Target, 2-amino-4-hydroxy-6-hydroxymethyldihydropteridine pyrophosphokinase: MRCYIGVGSNLGDRQGNIEAAIQGLREAGGIEVTKVSSIYETEPVGGPQQPKYLNGVIAINTELEPRQLLLALQKIENQFGRERSVKNGPRTIDLDILMYGEEEIDEPDLKIPHPRMHEREFVLKPLRDIVQG

Starting binder, a nanobody (VHH) of 119 residues: QVQLVESGGGLVQAGGSLRLSCAASGYTDSIFYVGWYRQAPGKERELVAGIIFILGSIYYADSVKGRFTISRDNAKNTVYLQMNSLKPEDTAVYYCAALGLGPDGGDYWGQGTQVTVSS

The predicted pose of the binder on its target:
């Protein structure tokens, strides 16, 4: 199943976090990373006092079902929280399912396509890099 | 370059319908995404509906789900927004916007068309 995964980081070594998350996807069972977008820097919502985000989109092929994929992404996210944060540190990486083939899922903790799928800066611009080149 | 021209706006009674058109010209083969946005006086511009061409993914804002339908006619290089069951809060200037692919890829906006829904 072709899927698109959103990746973002606004704390710590943002580029390194994204690269390590991508490697985590490659090492996960049942996931094949086929393409990675350019990485974009975006302003945080709500003011200039927050670190800017780095964002990208990753194309994968997977045999995992949507909820299994969600759990795999959460496992990768949790590894970053434990390995990179001191006690009480914030999360350093976000991984979101943007699309899972043509499926539509609307559950409290799993919404596909992602509610922010059509945001121009965070999703659409990185996504266009990988749908045609 | 891509140029976008909106049409189909106007004055309509609450409960009525309008169909907006977004006609694209220029290097239209490069278009990846078209979104319909609206901006009411004193408010920020908001995404109403969008379509990602190659993926077929369609989005609707919660405020318009079930009332608005976005569609595409490739032969005419036109994207439509069918607006049914219109409410006074739908009153706004409606803009279409496109994202293009490739080295000439850009962020293109139309000039907007006014939709006014009277109670």
């Amino acid at each position: 199943m072709r899927c698109y995964i959103g990746v973002g980081s606004n704390l710590g070594d943002r580029q390194g976090n994204i690269e390590a998350a991508i490697q985590g996807l490659r090492e996960a069972g049942g996931i094949e990373v086929t393409k990675v977008s350019s990485i974009y820097e975006t302003e945080p919502v709500g003011g200039p006092q927050q670190p800017k985000y780095l964002n990208g989109v990753i194309a994968i092929n997977t045999e995992l079902e949507p909820r299994q994929l969600l759990l795999a992404l959460q496992k990768i996210e949790n590894q970053f929280g434990r390995e990179r944060s001191v006690k009480n540190g914030p999360r350093t990486i976000d991984l979101d399912i943007l699309m899972y083939g043509e499926e539509e899922i609307d559950e409290p903790d799993l919404k596909i396509p992602h509610p922010r799928m059509h945001e121009r800066e965070f999703v659409l611009k990185p996504l266009r890099d990988i749908v045609q080149g | 370059q891509v140029q976008l021209v909106e049409s189909g706006g106007g004055l309509v009674q609450a409960g009525g319908s309008l169909r907006l058109s977004c006609a694209a010209s220029g290097y239209t083969d490069s278009i990846f995404y078209v979104g319909w946005y609206r901006q009411a006086p004193g408010k920020e511009r908001e995404l109403v509906a969008g379509i990602i061409f190659i993926l077929g993914s369609i989005y609707y804002a919660d405020s318009v789900k079930g009332r608005f339908t976005i569609s595409r006619d490739n032969a005419k290089n036109t994207v439509y927004l069918q607006m049914n069951s219109l409410k006074p809060e739908d009153t706004a200037v409606y803009y279409c916007a496109a994202l293009g692919l490739g080295p000439d890829g850009g962020d293109y906006w139309g000039q907007g068309t006014q939709v006014t829904v009277s109670s």

The site centred on a target helix carrying L124, K125, L127 and R128. Target loop residues H118, R120 and E121 lay before it and V131 and Q132 after it, with Y4 and M99 on nearby strands. The starting nanobody met the hydrophobic part mainly through CDR1 and CDR2, and the basic residues mainly through CDR3. Numbering runs sequentially along each chain and follows no antibody scheme.

All structures and binding outcomes here came from computed models of the complex, and none was measured. Each design was built on, and compared with, the best one so far, called the baseline.

The first design swapped F to Q at position 32, in CDR1. Predicted binding was greatly diminished. The binder's F32 had rested against target L124, L127, R128 and V131, and with glutamine there the nanobody could not be placed reliably. A polar amide was probably a poor substitute for an aromatic ring on this largely hydrophobic surface.

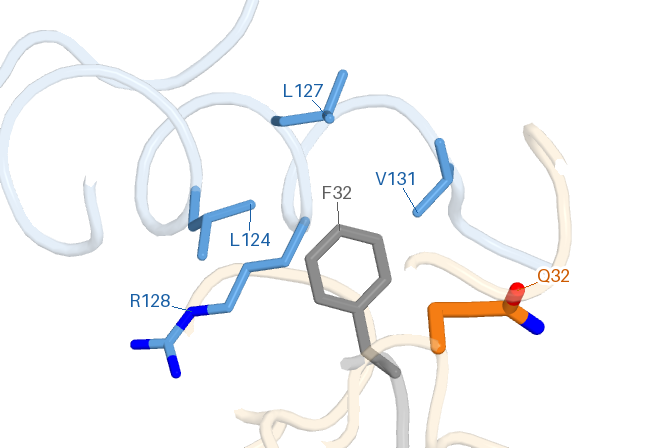
F to Q at position 32 beside target L124, L127, R128 and V131, with the old side chain gray, the new one orange and target residues blue. Dashes in these pictures mark polar contacts in a single prediction; the text goes by what most predictions agree on, which may be fewer bonds.

With I to A at position 54, L to F at 55, G to A at 106 and D to E at 107, one would have expected much weaker binding than the baseline's. The binder's I54 had touched target V131 and Q132, and its L55 had nestled among target Y4, M99, L127 and V131. Binder G106 had grazed target R128, while D107 had formed salt bridges with R120 and K125. No dependable complex emerged, and no single swap could be blamed.

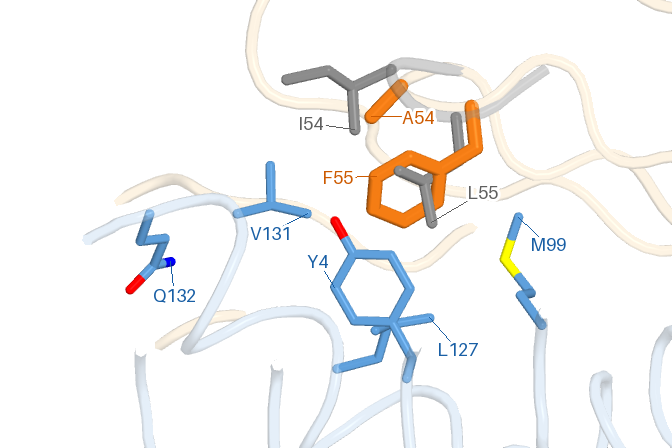
L to F at position 55 and I to A at 54, with target Y4, M99, L127, V131 and Q132.

Had F to I at position 32, G to E at 100, L to H at 101 and D to Q at 107 been adopted, the modelled hold on the target would have been far looser. The pose became uncertain. The swaps removed the binder's ring at 32 and the charge that paired with target R120 and K125. They also altered G100, whose backbone had bonded to target R128, and L101, which had touched target Q132. Their separate effects were unknown.

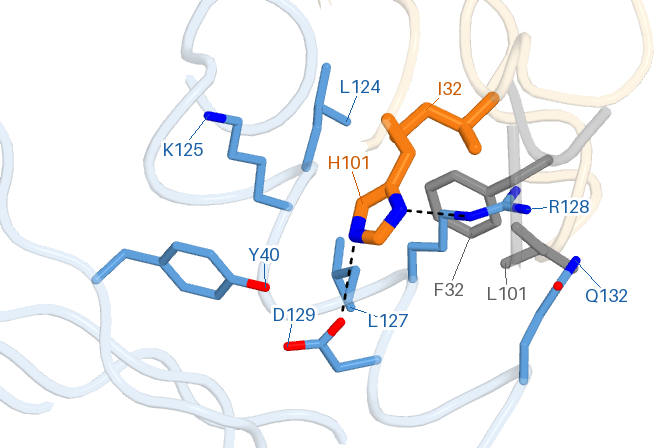
F to I at position 32 and L to H at 101, with target residues including L124, L127, R128 and Q132.

Next, F to L at position 32 was examined together with A to E at 98. Computed binding fell sharply, leaving no trustworthy pose. Leucine kept position 32 hydrophobic but lacked the flat face that had met the target helix. Glutamate added bulk and charge where the binder's A98 had made a backbone hydrogen bond to target R120. Either could have been responsible.

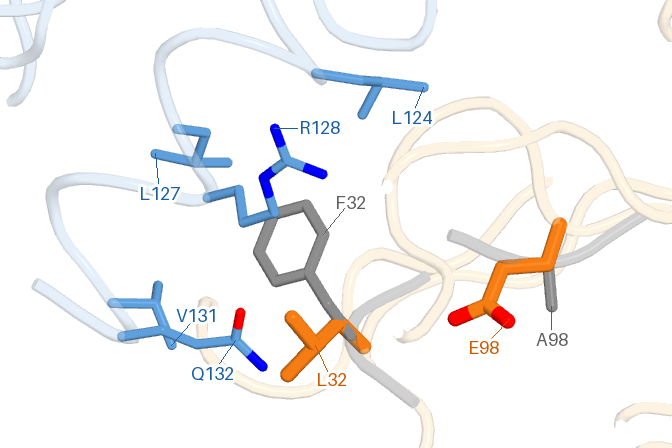
F to L at position 32 and A to E at 98, with target L124, L127, R128, V131 and Q132.

The design with F to Q at position 32 and I to P at 54 was expected to bind far more weakly than the baseline. Proline replaced the CDR2 side chain that had touched target V131 and Q132, and the model found no settled arrangement. Since glutamine at 32 had done as much alone, this said little about proline.

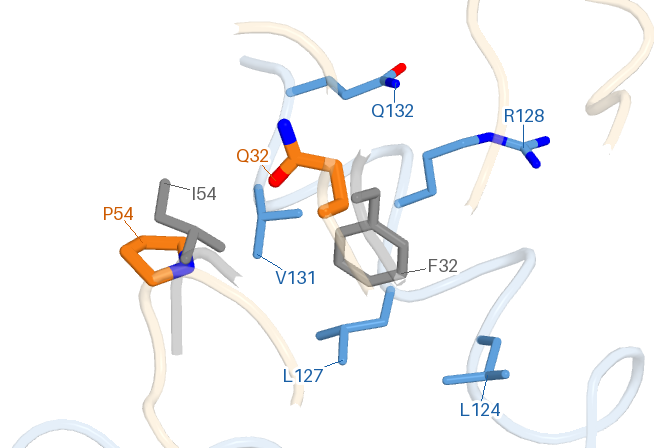
F to Q at position 32 and I to P at 54, with target L124, L127, R128, V131 and Q132.

Adopting F to Y at position 32, Y to N at 33, S to L at 57 and L to W at 99 would have greatly loosened the predicted grip. The binder's Y33 and S57 had both hydrogen bonded to target H118, and its L99 had lain against target R120, L124 and K125. The swaps changed both partners of the histidine and enlarged two side chains facing the helix. No credible pose remained to show which mattered.

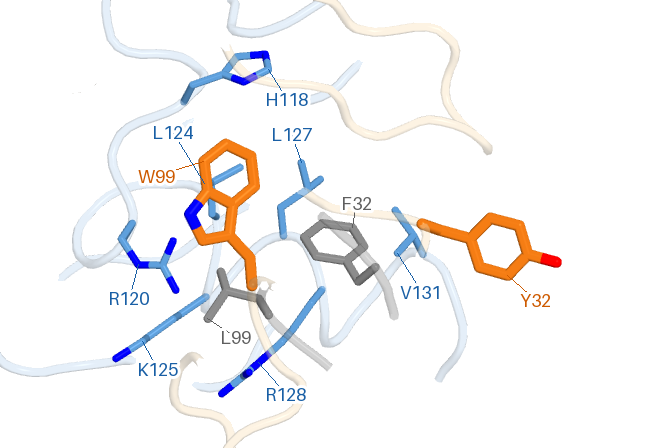
L to W at position 99 and F to Y at 32, laid onto the baseline's pose, with target residues including R120, L124, K125 and R128.

A to D at position 98, in CDR3, was examined alone. Modelled binding was diminished. The binder's backbone bond from this position to target R120 disappeared, and the aspartate found no steady partner. Binder Y33 also lost its bond to target H118, and binder L99 left R120 and L124. New contacts, including those from binder S30 and F32 to target Q132, did not compensate. The interface appeared to have shifted, so an acid near the arginine did not guarantee a salt bridge.

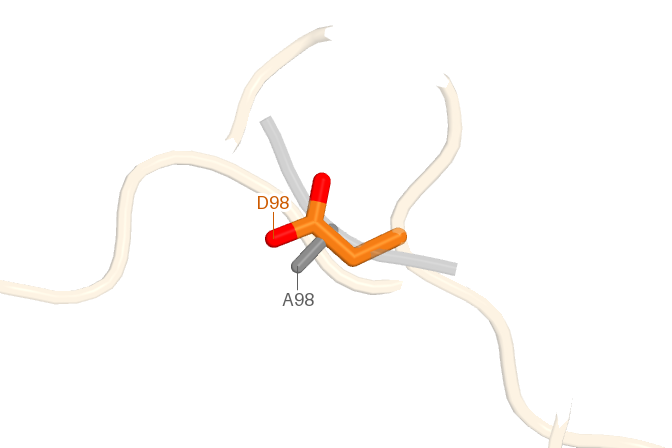
A to D at position 98, with no target residue close enough to be drawn.

One would have expected Y to S at position 33, in CDR1, to give tighter binding, and this design became the baseline. The binder's tyrosine had hydrogen bonded to target H118 and leaned on both H118 and L124, whereas serine only brushed L124. The contacts did not explain the gain, though a smaller side chain may have relieved crowding.

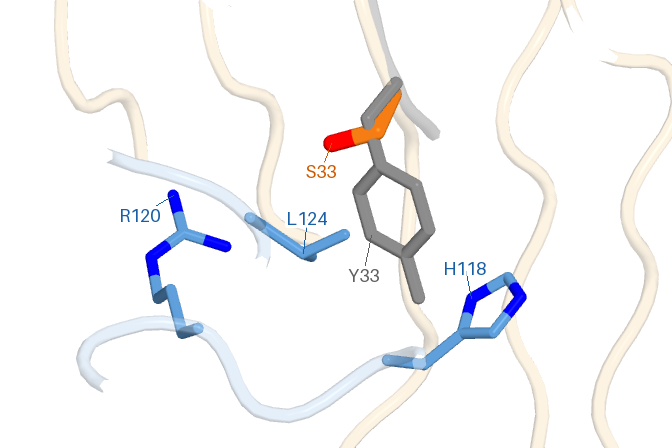
Y to S at position 33, with target H118, R120 and L124.

Had L to F at position 99 been adopted, the target would have been held much more weakly, according to the prediction. The binder's leucine had fitted against target R120, L124 and K125, but with phenylalanine no reliable complex was found. Both are hydrophobic, so the likely problem was shape, with the larger, rigid ring unable to sit in the same space.

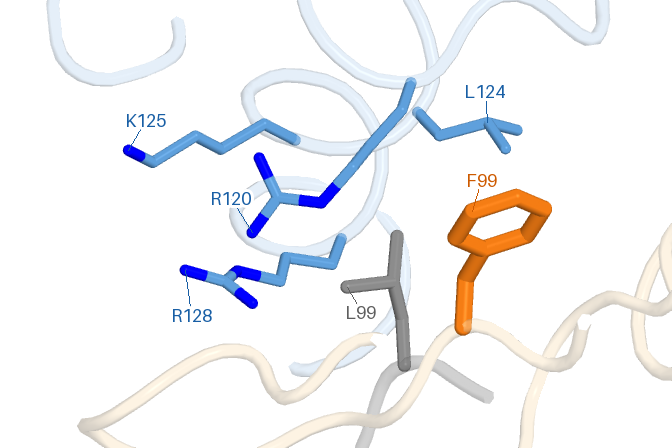
L to F at position 99, with target R120, L124, K125 and R128.

G to A at position 100 and L to E at 101 were examined together. Predicted binding was enhanced, and both were carried forward. The binder's position 100 kept its backbone bond to target R128. Position 101 had no steady contact in the baseline and gained none. Binder L99 and W109 lost contact with target R120, and binder P103 with target D129, so contacts did not account for the improvement. Alanine may have steadied the loop, or glutamate suited the basic surroundings, but neither was isolated.

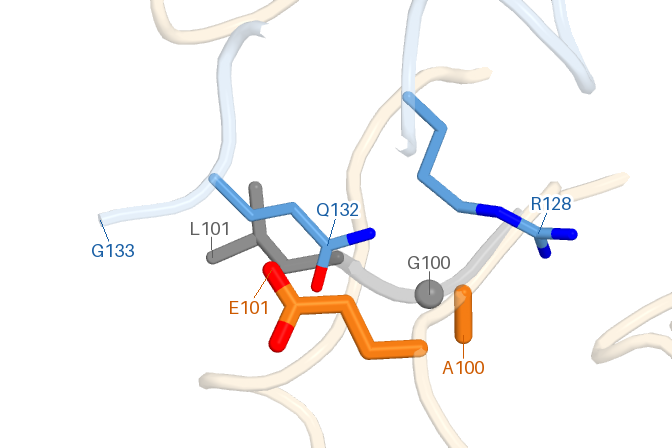
G to A at position 100 and L to E at 101, with target R128, Q132 and G133.

The design with G to R at position 56, S to N at 57, E to Y at 101 and G to D at 102 was expected to bind more tightly, and it became the baseline. In CDR2, R56 formed a new salt bridge with target E102, while N57 preserved the hydrogen bond to target H118. In CDR3, Y101 lay against target R128 and bonded to the backbone of V131, and D102 lightly touched R128. Binder W109 also regained target R120. The arginine and tyrosine were plausible contributors, since both turned idle positions into contacts, but the gain belonged to the set.

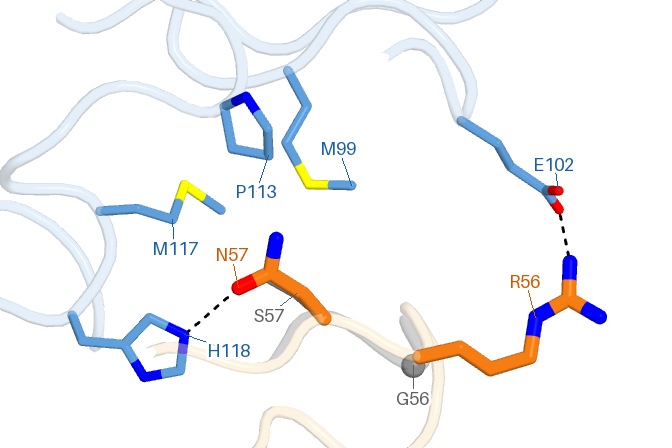
S to N at position 57 and G to R at 56, with target M99, E102, P113, M117 and H118.

Taking up L to V at position 55, I to Y at 58, A to D at 98 and A to E at 100 would have left a far weaker computed hold, with no well-defined pose. Valine shortened the binder's reach toward target Y4, M99, L127 and V131, and I58 had only skimmed target H118. The acids occupied positions whose backbones had bonded to target R120 and R128. Aspartate at 98 had already been unfavorable alone, but the others' share was unclear.

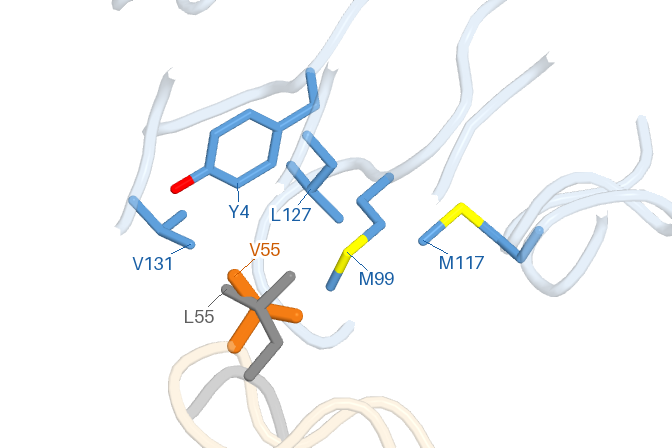
L to V at position 55, with target Y4, M99, M117, L127 and V131.

Next came G to A at position 105, in CDR3. Predicted binding was reduced. The binder's glycine had made a backbone hydrogen bond to target R128, whereas alanine had no lasting contact. Binder Y101 also came away from R128, and W109 from target R120. Glycine permits backbone angles that other residues resist, so the added methyl group may have reshaped the loop.

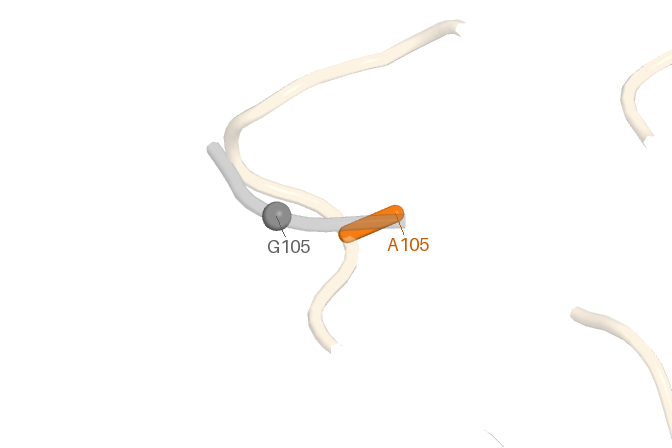
G to A at position 105, with no target residue near enough to be drawn.

With I to M at position 52 and G to L at 106, one would have expected much weaker binding. The binder's I52 had sat against target H118 and L124, and G106 had just reached target R128. The model could not place this design with any certainty. Flexible methionine may have fitted less well than branched isoleucine, or leucine may have distorted CDR3.

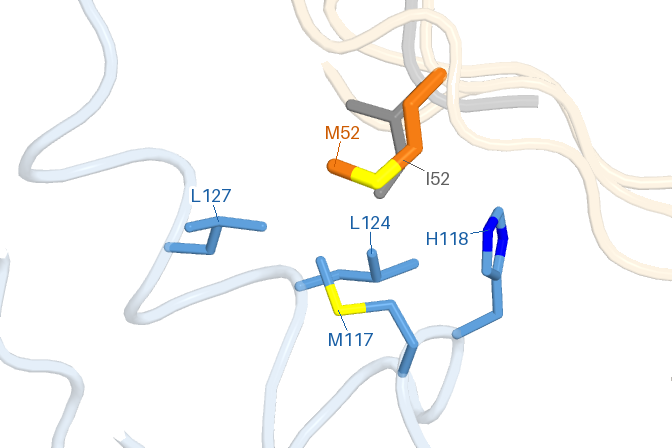
I to M at position 52, laid onto the baseline's pose, with target M117, H118, L124 and L127.

Had G to A at position 50, I to K at 52, Y to N at 59 and L to F at 99 been adopted, the predicted hold would have been far weaker. The binder's G50, I52 and Y59 had all bordered target H118, and lysine brought a charge beside target L124. No convincing complex formed. Phenylalanine at 99 had been enough for that on an earlier baseline, so the CDR2 swaps could not be judged.

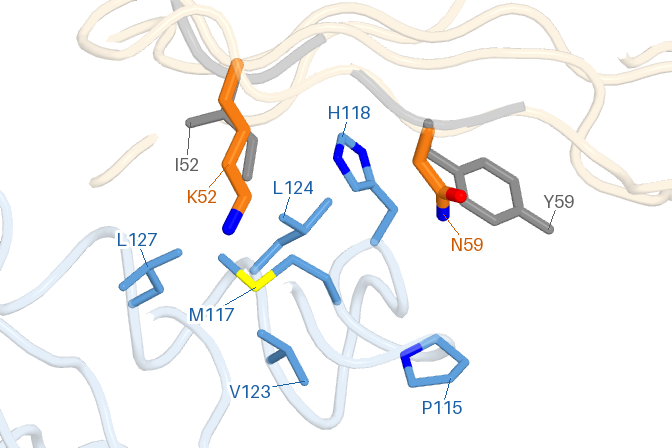
I to K at position 52 and Y to N at 59, laid onto the baseline's pose, with target residues including M117, H118 and L124.

D to S at position 107 was examined by itself. Computed binding was greatly diminished. The binder's aspartate had bridged target R120 and K125, despite the like charge of nearby E121. Serine hydrogen bonded to E121 but gave up both salt bridges. Binder Y37 and A98 also lost contacts with R120, and F32 left target L124, while L47 and Y59 reached target E119. The charge pairs seemed to anchor the pose and to outweigh any repulsion.

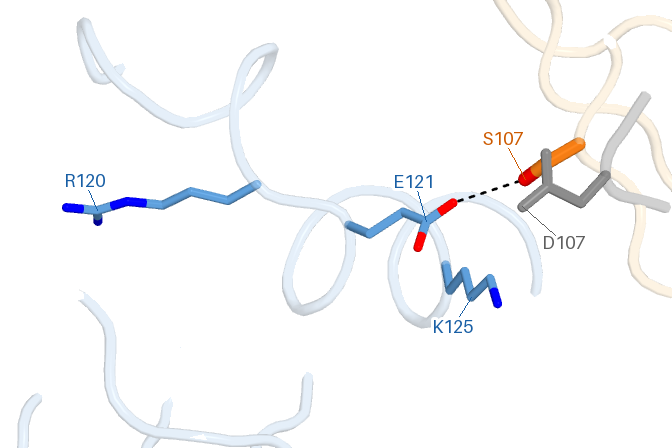
D to S at position 107, with target R120, E121 and K125.

The design with A to M at position 100 was expected to bind about as tightly as the baseline, and was not kept. The backbone bond to target R128 persisted, and binder D107 gained some packing against target K125. The longer side chain made no contact of its own, consistent with this position working through its backbone.

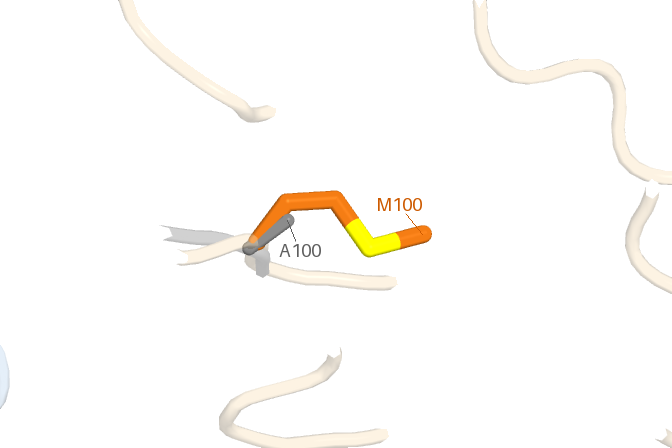
A to M at position 100, with no target residue close enough to be drawn.

Adopting F to W at position 32 and L to I at 55 would have greatly weakened the modelled hold. Tryptophan touched the same target residues as phenylalanine. Isoleucine kept target Y4 and M99 but lost L127 and V131, while binder N57 picked up target M99. The isomer's different branching may have left the hydrophobic patch partly uncovered, although a poor fit of the larger ring could not be excluded.

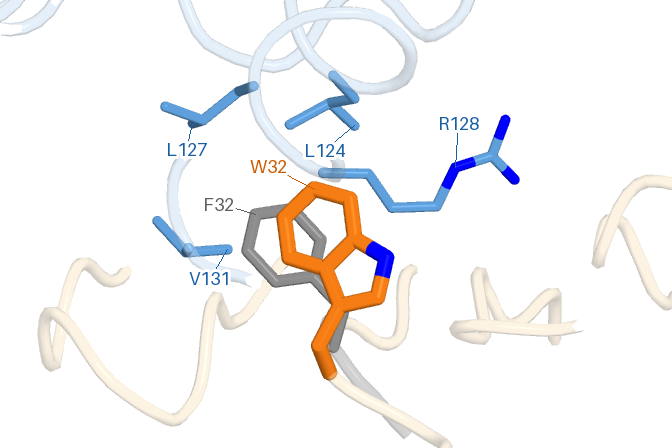
F to W at position 32, with target L124, L127, R128 and V131.

The best design overall carried Y to S at position 33, G to R at 56, S to N at 57, G to A at 100, L to Y at 101 (by way of E) and G to D at 102. It was predicted to bind far better than the starting nanobody, with a confidently modelled interface.

Final sequence: QVQLVESGGGLVQAGGSLRLSCAASGYTDSIFSVGWYRQAPGKERELVAGIIFILRNIYYADSVKGRFTISRDNAKNTVYLQMNSLKPEDTAVYYCAALAYDPDGGDYWGQGTQVTVSS

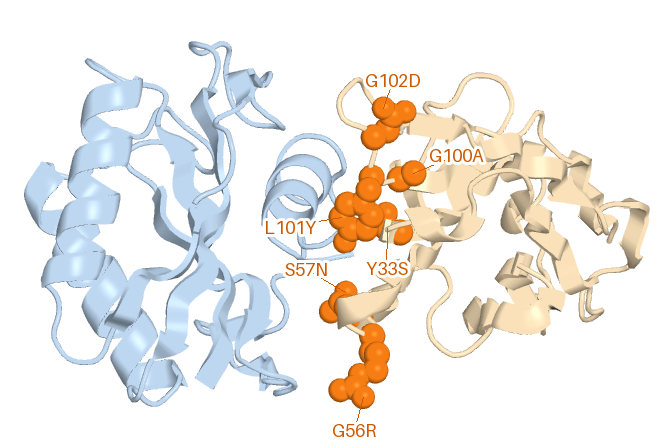
The whole final complex, with the target pale blue, the binder pale orange and side chains that differ from the start as orange spheres.

For this target, the predictions favored closely fitted hydrophobic side chains over L124, L127 and V131: on the binder, phenylalanine at 32, isoleucine at 52 and leucine at 55 and 99. They also favored aspartate at binder position 107, paired with target R120 and K125. Alanine at 98 and glycine at 105 supported backbone bonds to target R120 and R128, while position 100 accepted alanine or methionine.

Around that core, the models preferred serine to tyrosine at binder position 33. As a group, they favored arginine at 56 facing target E102, asparagine at 57 bonding to H118, and tyrosine at 101 and aspartate at 102 beside R128. The clearest things to avoid, each predicted to weaken binding on its own, were glutamine at 32, aspartate at 98, phenylalanine at 99, alanine at 105 and serine at 107.